Interviewer: The target is phosphopantetheine adenylyltransferase from a Thermoprotei archaeon: MFKKVCLGGTFSIFHKGHKKLLLKASQLSRRLIVGVTSDEYAKSLRKCHPVEAFEKRVEKIKKFLETLQVSFKIVKLHDPYGPAVYDEELEAIVVSSETLPTALKINQVRRKKGLRPLTIYVVEWVLAENGLRYSSTAIWRGLVATS

The starting nanobody, numbered sequentially along its chain, is: EVQLVESGGGLVQPGGSLRLSCAASGRTFSISEMAWFRQAPGQEREFVAGINLRSGSTLYADSVRGRFTNSRDNSKNTLYLQMNSLRAEDTAVYYCAAIVGIIGGGYEDEDFFDYWGQGTLVTVSS

Computed backbone of the complex, before any changes:
């Protein structure tokens, strides 16, 4: 098991793909750092769906994480990196294909600071019965259900 | 920003009592948990006692359970540690620490604490 594992995202609209990421992280470590974008930073990302208020997003994440038998800290992100670029005890990061480029950039910054690169775990898409992947945009457009 | 200042340390005989205070200032409304840690010379810092500021729930290290009590005043800006039945093994620098934000589990894990005081020395000696 890794000493400490991180992942990050907007987590709105919260869906099975997000749950798979959090579950994978909980299988890699008992200590998780979960970065959640601030309302302001999330707006700057120009998402193709509405984004719930930070507090509501965090409450959904917290409720799910409490079922996973892990210790966790939820950190507000004002940038794509958060503690991932300075926390020496982090050993791995869990990403989707969409967030993989951010993890690669994080490792570039960590290297410049003399920190060990994070081991990157890429989690595969979760597909709905209609063959579409779960995503916040697909849910917003009514193409897949939230559950 | 949060600032934490400990006070109340000193020299006490075995079996004696002390009361430590931790005054919090700055953006104290954001604090979700406060705790005491201690570090004896040449040893790793260890958890002593914690309190969740929203629920009032407390947690104690086994070595101090029944002897130490966390409490806070009505203002919620000051944390107290009542230390009774002190032993030579309780000699250490005592640190106040605070968590800002949301956690689940890890209440004893110093890595999760964002702000730390400078410490107050407690010496238990005859």
């Amino acid at each position: 098991m890794f000493k400490k594992v991180c992942l990050g995202g907007t987590f709105s609209i919260f869906h099975k793909g997000h749950k798979k990421l959090l579950l994978k992280a909980s299988q890699l470590s008992r200590r998780l750092i979960v970065g959640v974008t601030s309302d302001e930073y999330a707006k700057s990302l120009r998402k193709c769906h509405p984004v719930e208020a930070f507090e509501k997003r965090v409450e959904k994440i917290k409720k799910f994480l409490e079922t996973l038998q892990v210790s966790f800290k939820i950190v507000k992100l004002h940038d794509p990196y958060g503690p991932a670029v300075y926390d020496e005890e982090l050993e791995a990061i869990v990403v989707s294909s969409e967030t993989l480029p951010t993890a690669l950039k994080i490792n570039q910054v960590r290297r410049k600071k003399g920190l060990r690169p994070l081991t990157i775990y890429v989690v595969e898409w979760v597909l709905a019965e209609n063959g579409l992947r779960y995503s916040s945009t697909a849910i917003w457009r009514g193409l897949v259900a939230t559950s | 920003e949060v600032q934490l200042v400990e006070s109340g340390g000193g020299l006490v005989q075995p079996g004696g009592s002390l009361r430590l205070s931790c005054a919090a200032s700055g953006r104290t409304f954001s604090i979700s948990e406060m705790a005491w840690f201690r570090q004896a010379p040449g040893q790793e810092r260890e958890f002593v006692a914690g309190i969740n500021l929203r629920s009032g729930s407390t947690l104690y290290a086994d070595s101090v359970r029944g002897r130490f009590t966390n409490s806070r005043d009505n203002s919620k800006n000051t944390l107290y540690l009542q230390m009774n039945s002190l032993r030579a093994e309780d000699t250490a620098v005592y640190y106040c620490a605070a968590i800002v934000g949301i956690i689940g589990g890890g209440y004893e894990d110093e890595d999760f604490f964002d702000y730390w005081g400078q410490g107050t020395l407690v010496t238990v000696s005859s």

How does it sit?

Designer: It sits with CDR3 running along a target strand. The backbones of binder I102, G104, G106 and F112 hydrogen-bond to target I74, F72, S71 and K73, respectively. Binder I102 also rests against target helix residues V58 and K62, I103 against K73, and F112 against S71 and F72. Binder D109 and D111 form salt bridges with target R31, with D111 also near target E89, while binder D114 pairs with K73. All structures and binding effects here are computed, not measured.

Interviewer: What comes of changing I to Y at position 99, G to T at 105, D to H at 111 and F to D at 112?

Designer: Computed binding goes down sharply. Binder I99 and G105 only graze the target beforehand, whereas D111 supplies a salt bridge and F112 aromatic packing. The new design has no reliable placement, and no single change can be blamed.

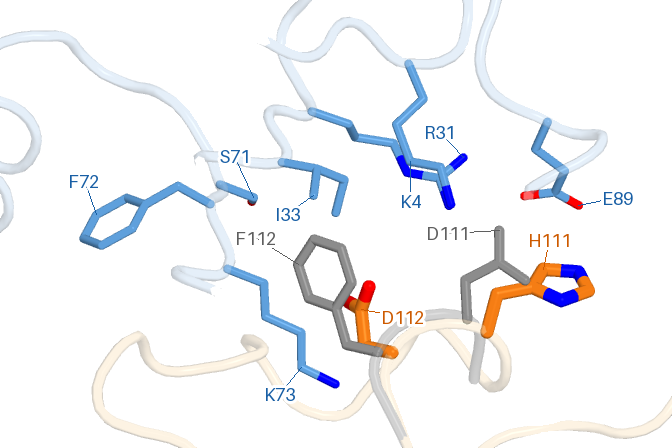
F to D at 112 and D to H at 111 are overlaid on the earlier pose near target R31 and K73, with old side chains gray, new ones orange and target residues blue. The close-ups each come from a single predicted structure, whose polar contacts are dashed; the discussion ignores those that don't recur across predictions.

Interviewer: And G to P at position 106?

Designer: That design is far inferior by the score. The glycine backbone bonds to target S71, and with proline no dependable pose emerges. Proline restricts the backbone and lacks an amide hydrogen, so it may distort the loop.

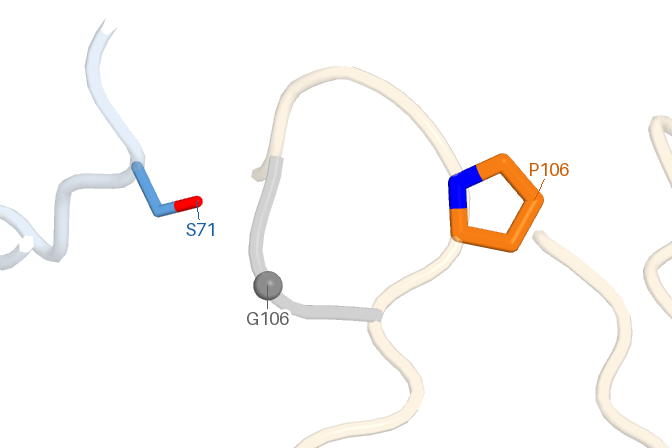
G to P at 106 is overlaid on the earlier pose beside target S71.

Interviewer: What about G to L at position 106?

Designer: Predicted affinity falls steeply, and the placement beside target S71 becomes uncertain. Leucine keeps its amide hydrogen, so both results suggest a need for glycine's small size or flexibility.

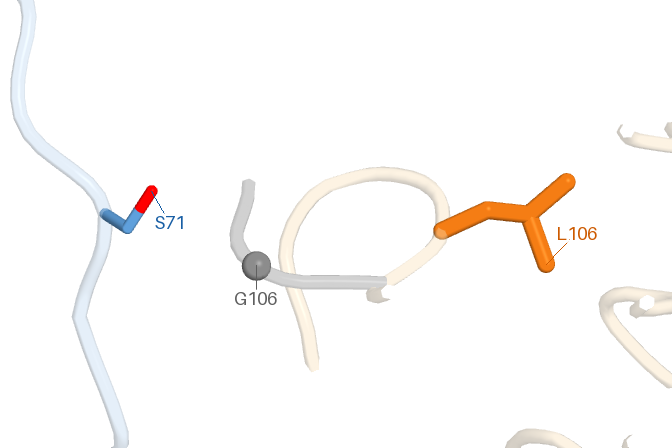
G to L at 106 is overlaid on the earlier pose beside target S71.

Interviewer: How does D to W at position 111 fare?

Designer: It is predicted to be deleterious. Tryptophan cannot keep the salt bridge to target R31, and its own contacts are unresolved. A large ring probably suits this charged patch poorly.

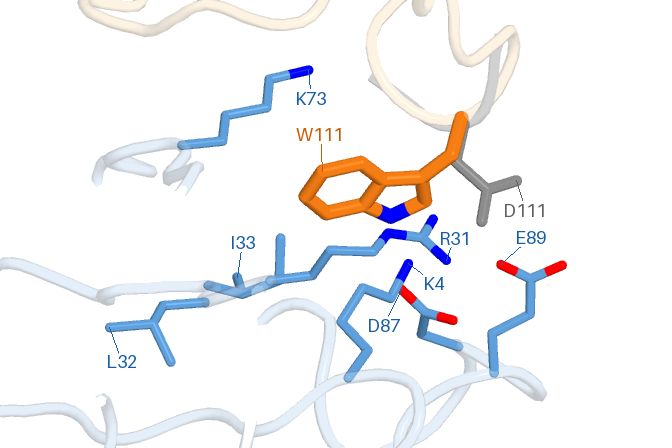
D to W at 111 is superimposed on the earlier pose near target K4, R31 and E89.

Interviewer: Suppose we combine I to K at position 102, G to L at 104, G to P at 106 and F to M at 112?

Designer: The modelled interface deteriorates badly. All four original residues hydrogen-bond to the target strand, and no convincing arrangement replaces theirs. The proline is damaging alone, so this says little about the others.

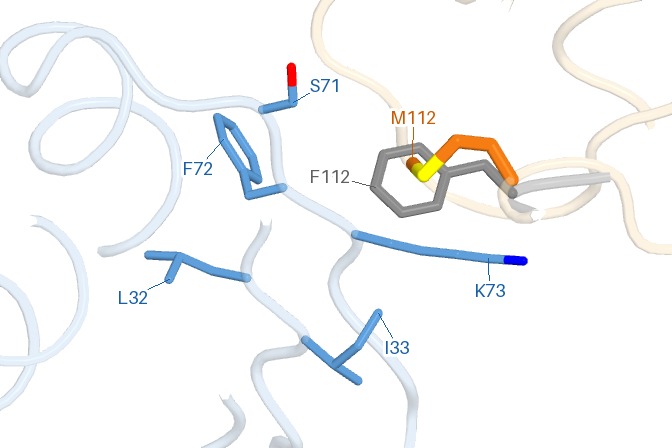
F to M at 112 is overlaid on the earlier pose near target I33, F72 and K73.

Interviewer: What of I to Y at position 99, together with V to I at 100, D to V at 111 and F to L at 112?

Designer: Computed binding goes down by a wide margin, and the start remains the running best. There, binder I99 and V100 only skim target K73, D111 bridges to R31, and F112 lies against S71 and F72. The changes remove that salt bridge and the ring at 112, and the design finds no reliable pose. Either loss could matter, but the effects of the four changes cannot be separated.

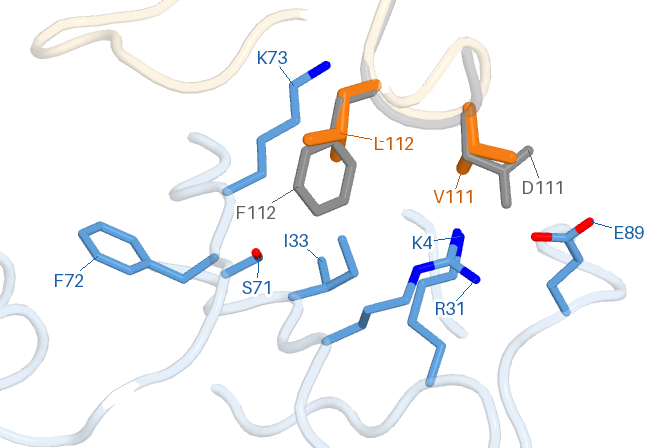
F to L at 112 and D to V at 111 are overlaid on the earlier pose near target R31, F72, K73 and E89.

Interviewer: What does Y to E at position 107 do?

Designer: Computed binding goes up, making this the running best. Neither residue holds a steady contact with the target, so contacts do not explain the gain. Added negative charge might complement the lysine-rich site.

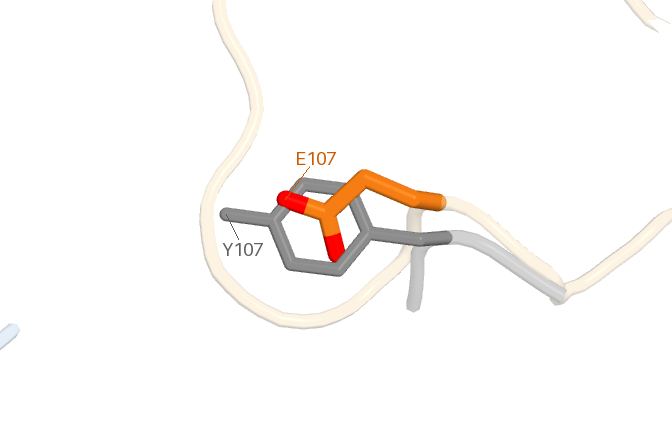
Y to E at 107 is shown, with no target residue close enough to draw.

Interviewer: With E107 carried forward, what about F to E at position 112?

Designer: It is predicted to be strongly deleterious. In the running best, the ring lies against target R31, I33, S71, F72 and K73, while glutamate yields no trustworthy pose. Despite their charges, R31 and K73 seem to offer their hydrocarbon stems here, favoring a nonpolar partner.

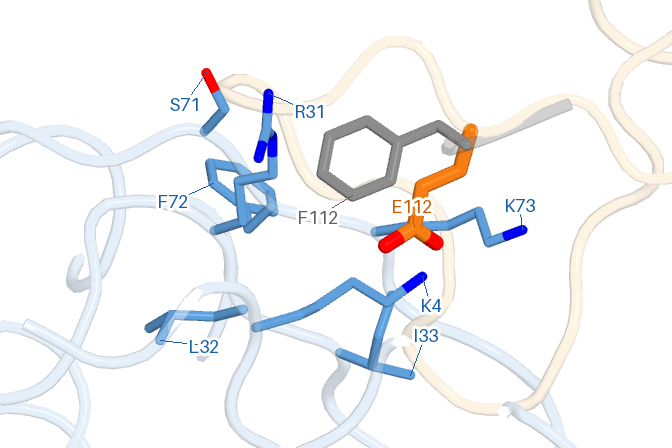
F to E at 112 is overlaid on the earlier pose near target R31, I33 and K73.

Interviewer: And I to W at position 102?

Designer: Predicted affinity falls a long way. Isoleucine leans on target K62 while its backbone pairs with I74. The tryptophan design cannot be placed reliably, perhaps because the ring is too bulky to allow that pairing.

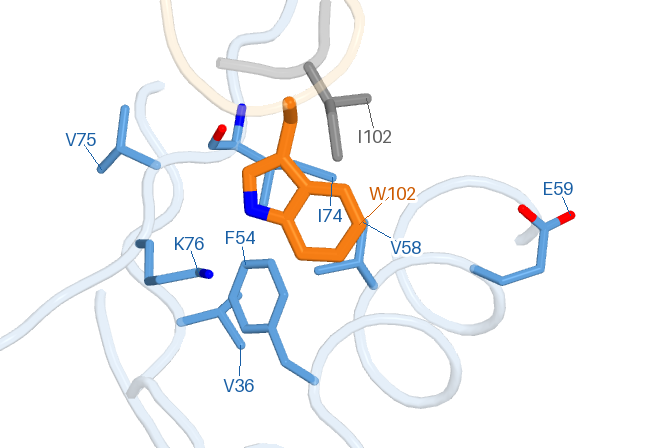
I to W at 102 is superimposed on the earlier pose near target V58 and I74.

Interviewer: What happens with D to S at position 111?

Designer: The modelled interface improves greatly, and this becomes the running best. Aspartate bridges to target R31 but sits near E89, which is also negative. Serine hydrogen-bonds to R31, and its backbone bonds to target K4. It plausibly relieves repulsion while keeping polar contacts.

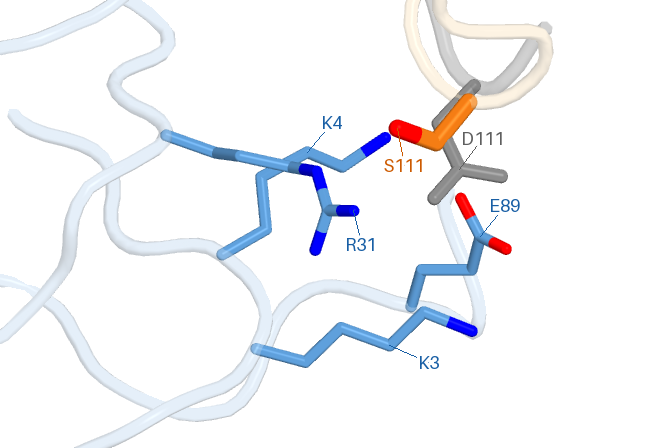
D to S at 111 is shown with target K3, K4, R31 and E89.

Interviewer: On that background, take F to S at position 29, S to T at 32, E to N at 33 and I to V at 103.

Designer: The design is superior by the score, and all four changes carry forward. The three CDR1 positions make no lasting target contact before or after, and position 103 only brushes the surface. Elsewhere, the bond to target S71 shifts from binder G106 to G105, S111 gains a hydrogen bond to target E89, and I102 loses its packing against target V58. No single change can take the credit.

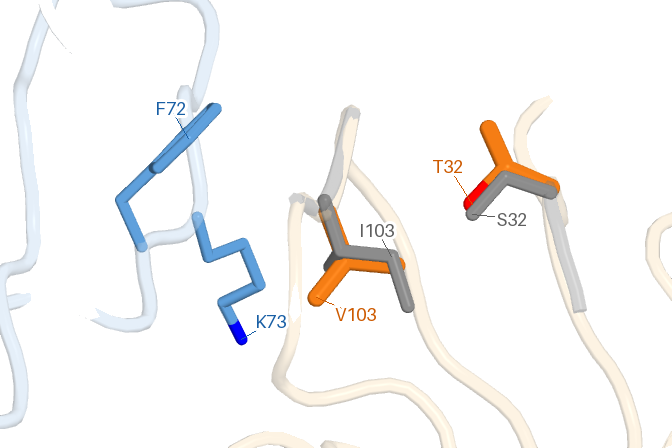
I to V at 103 and S to T at 32 are shown with target F72 and K73.

Interviewer: How about S to F at position 111?

Designer: Computed binding goes down heavily. Serine's bonds to target K4 and E89 give way to an uncertain pose. As with tryptophan, an aromatic ring appears ill suited to this polar spot.

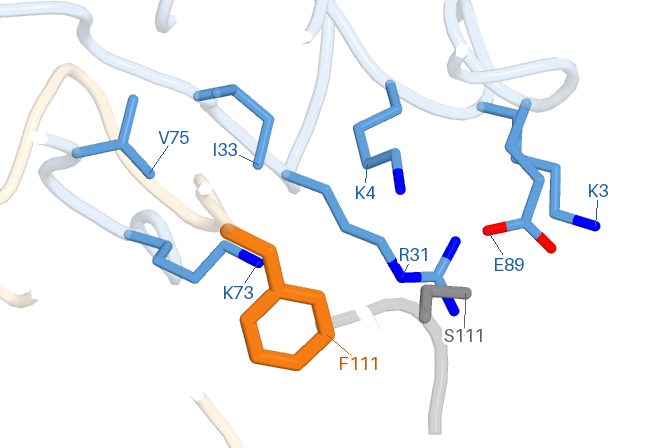
S to F at 111 is overlaid on the earlier pose near target K4, R31 and E89.

Interviewer: And S to D at position 111?

Designer: This design is inferior by the score. The salt bridge to target R31 returns, and binder V103 settles against K73, but the bonds to K4 and E89 disappear. Aspartate again sits near E89, supporting the idea that repulsion offsets its salt bridge.

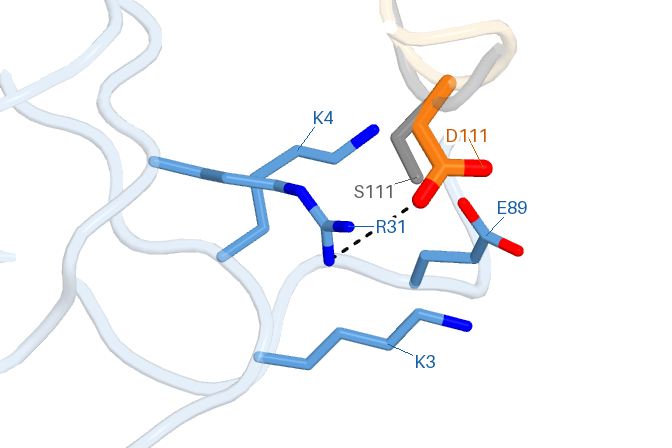
S to D at 111 is shown with target K3, K4, R31 and E89.

Interviewer: What follows from I to N at position 99, I to W at 102, G to F at 105 and D to S at 114?

Designer: The modelled interface deteriorates severely, leaving no clear pose. Beforehand, binder I99 and D114 hold target K73 through packing and charge, while I102 and G105 bond to the strand. The tryptophan is harmful alone on an earlier background and may be enough.

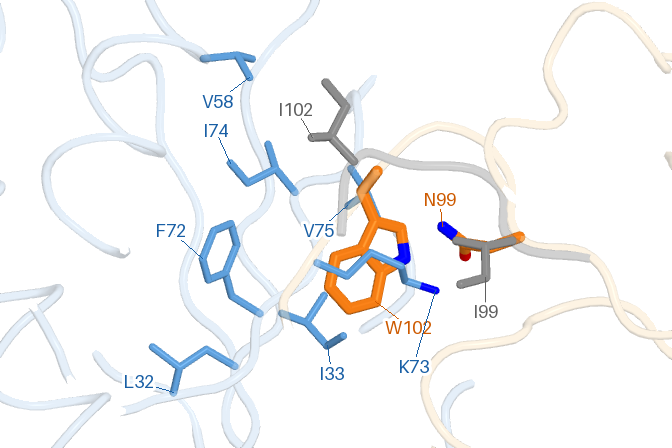
I to W at 102 and I to N at 99 are overlaid on the earlier pose near target V58, K73 and I74.

Interviewer: And I to D at position 102, G to Y at 105, D to Q at 109 and D to R at 114?

Designer: Predicted affinity falls drastically, and the new contacts cannot be assigned. The changes remove a nonpolar contact with target K62, a glycine bonded to S71, and the acidic partners of R31 and K73. Any of these could contribute.

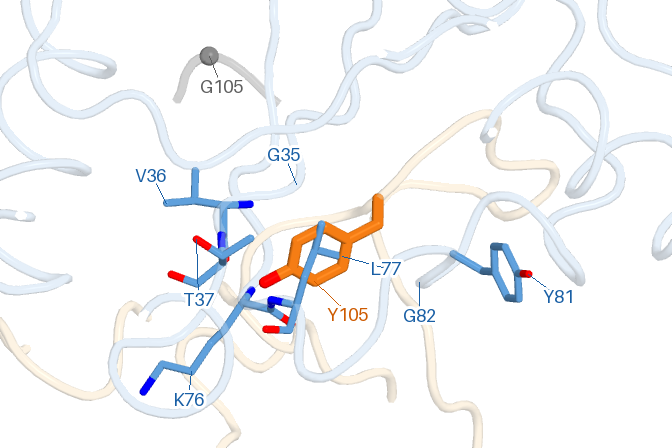
G to Y at 105 is superimposed on the earlier pose near target T37, K76 and Y81.

Interviewer: Which design is best overall?

Designer: The one carrying S29, T32, N33, V103, E107 and S111. It is far superior to the start by the score, with a confidently predicted interface: EVQLVESGGGLVQPGGSLRLSCAASGRTSSITNMAWFRQAPGQEREFVAGINLRSGSTLYADSVRGRFTNSRDNSKNTLYLQMNSLRAEDTAVYYCAAIVGIVGGGEEDESFFDYWGQGTLVTVSS

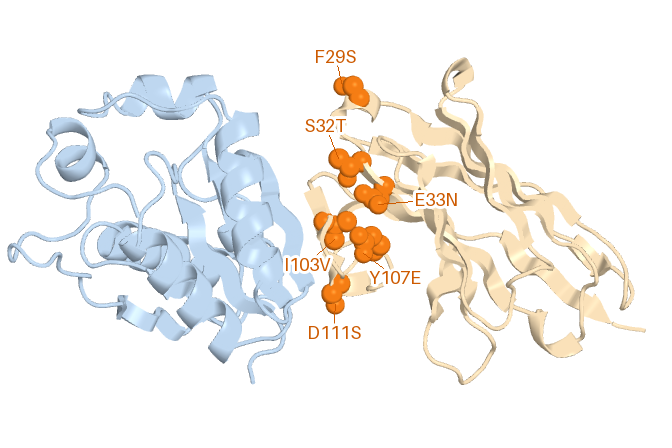
The final complex shows the target in pale blue and the binder in pale orange, with side chains that differ from the start as orange spheres.

Interviewer: What does this target want from a binder?

Designer: The predictions favor a CDR3 whose backbone bonds along target S71 to I74, as it does here through I102, G104, G105 and F112. They prefer isoleucine to a bulky ring at binder position 102, glycine at 106, and phenylalanine to an acid at 112. At 111 they favor small, neutral, polar serine among target K4, R31 and E89. The best design also keeps acidic D109 and D114 facing R31 and K73, and nonpolar I99 against K73, though none is tested alone. The predictions disfavor stiffening or crowding the glycine-rich stretch, and putting an aromatic ring or a negative charge beside target E89.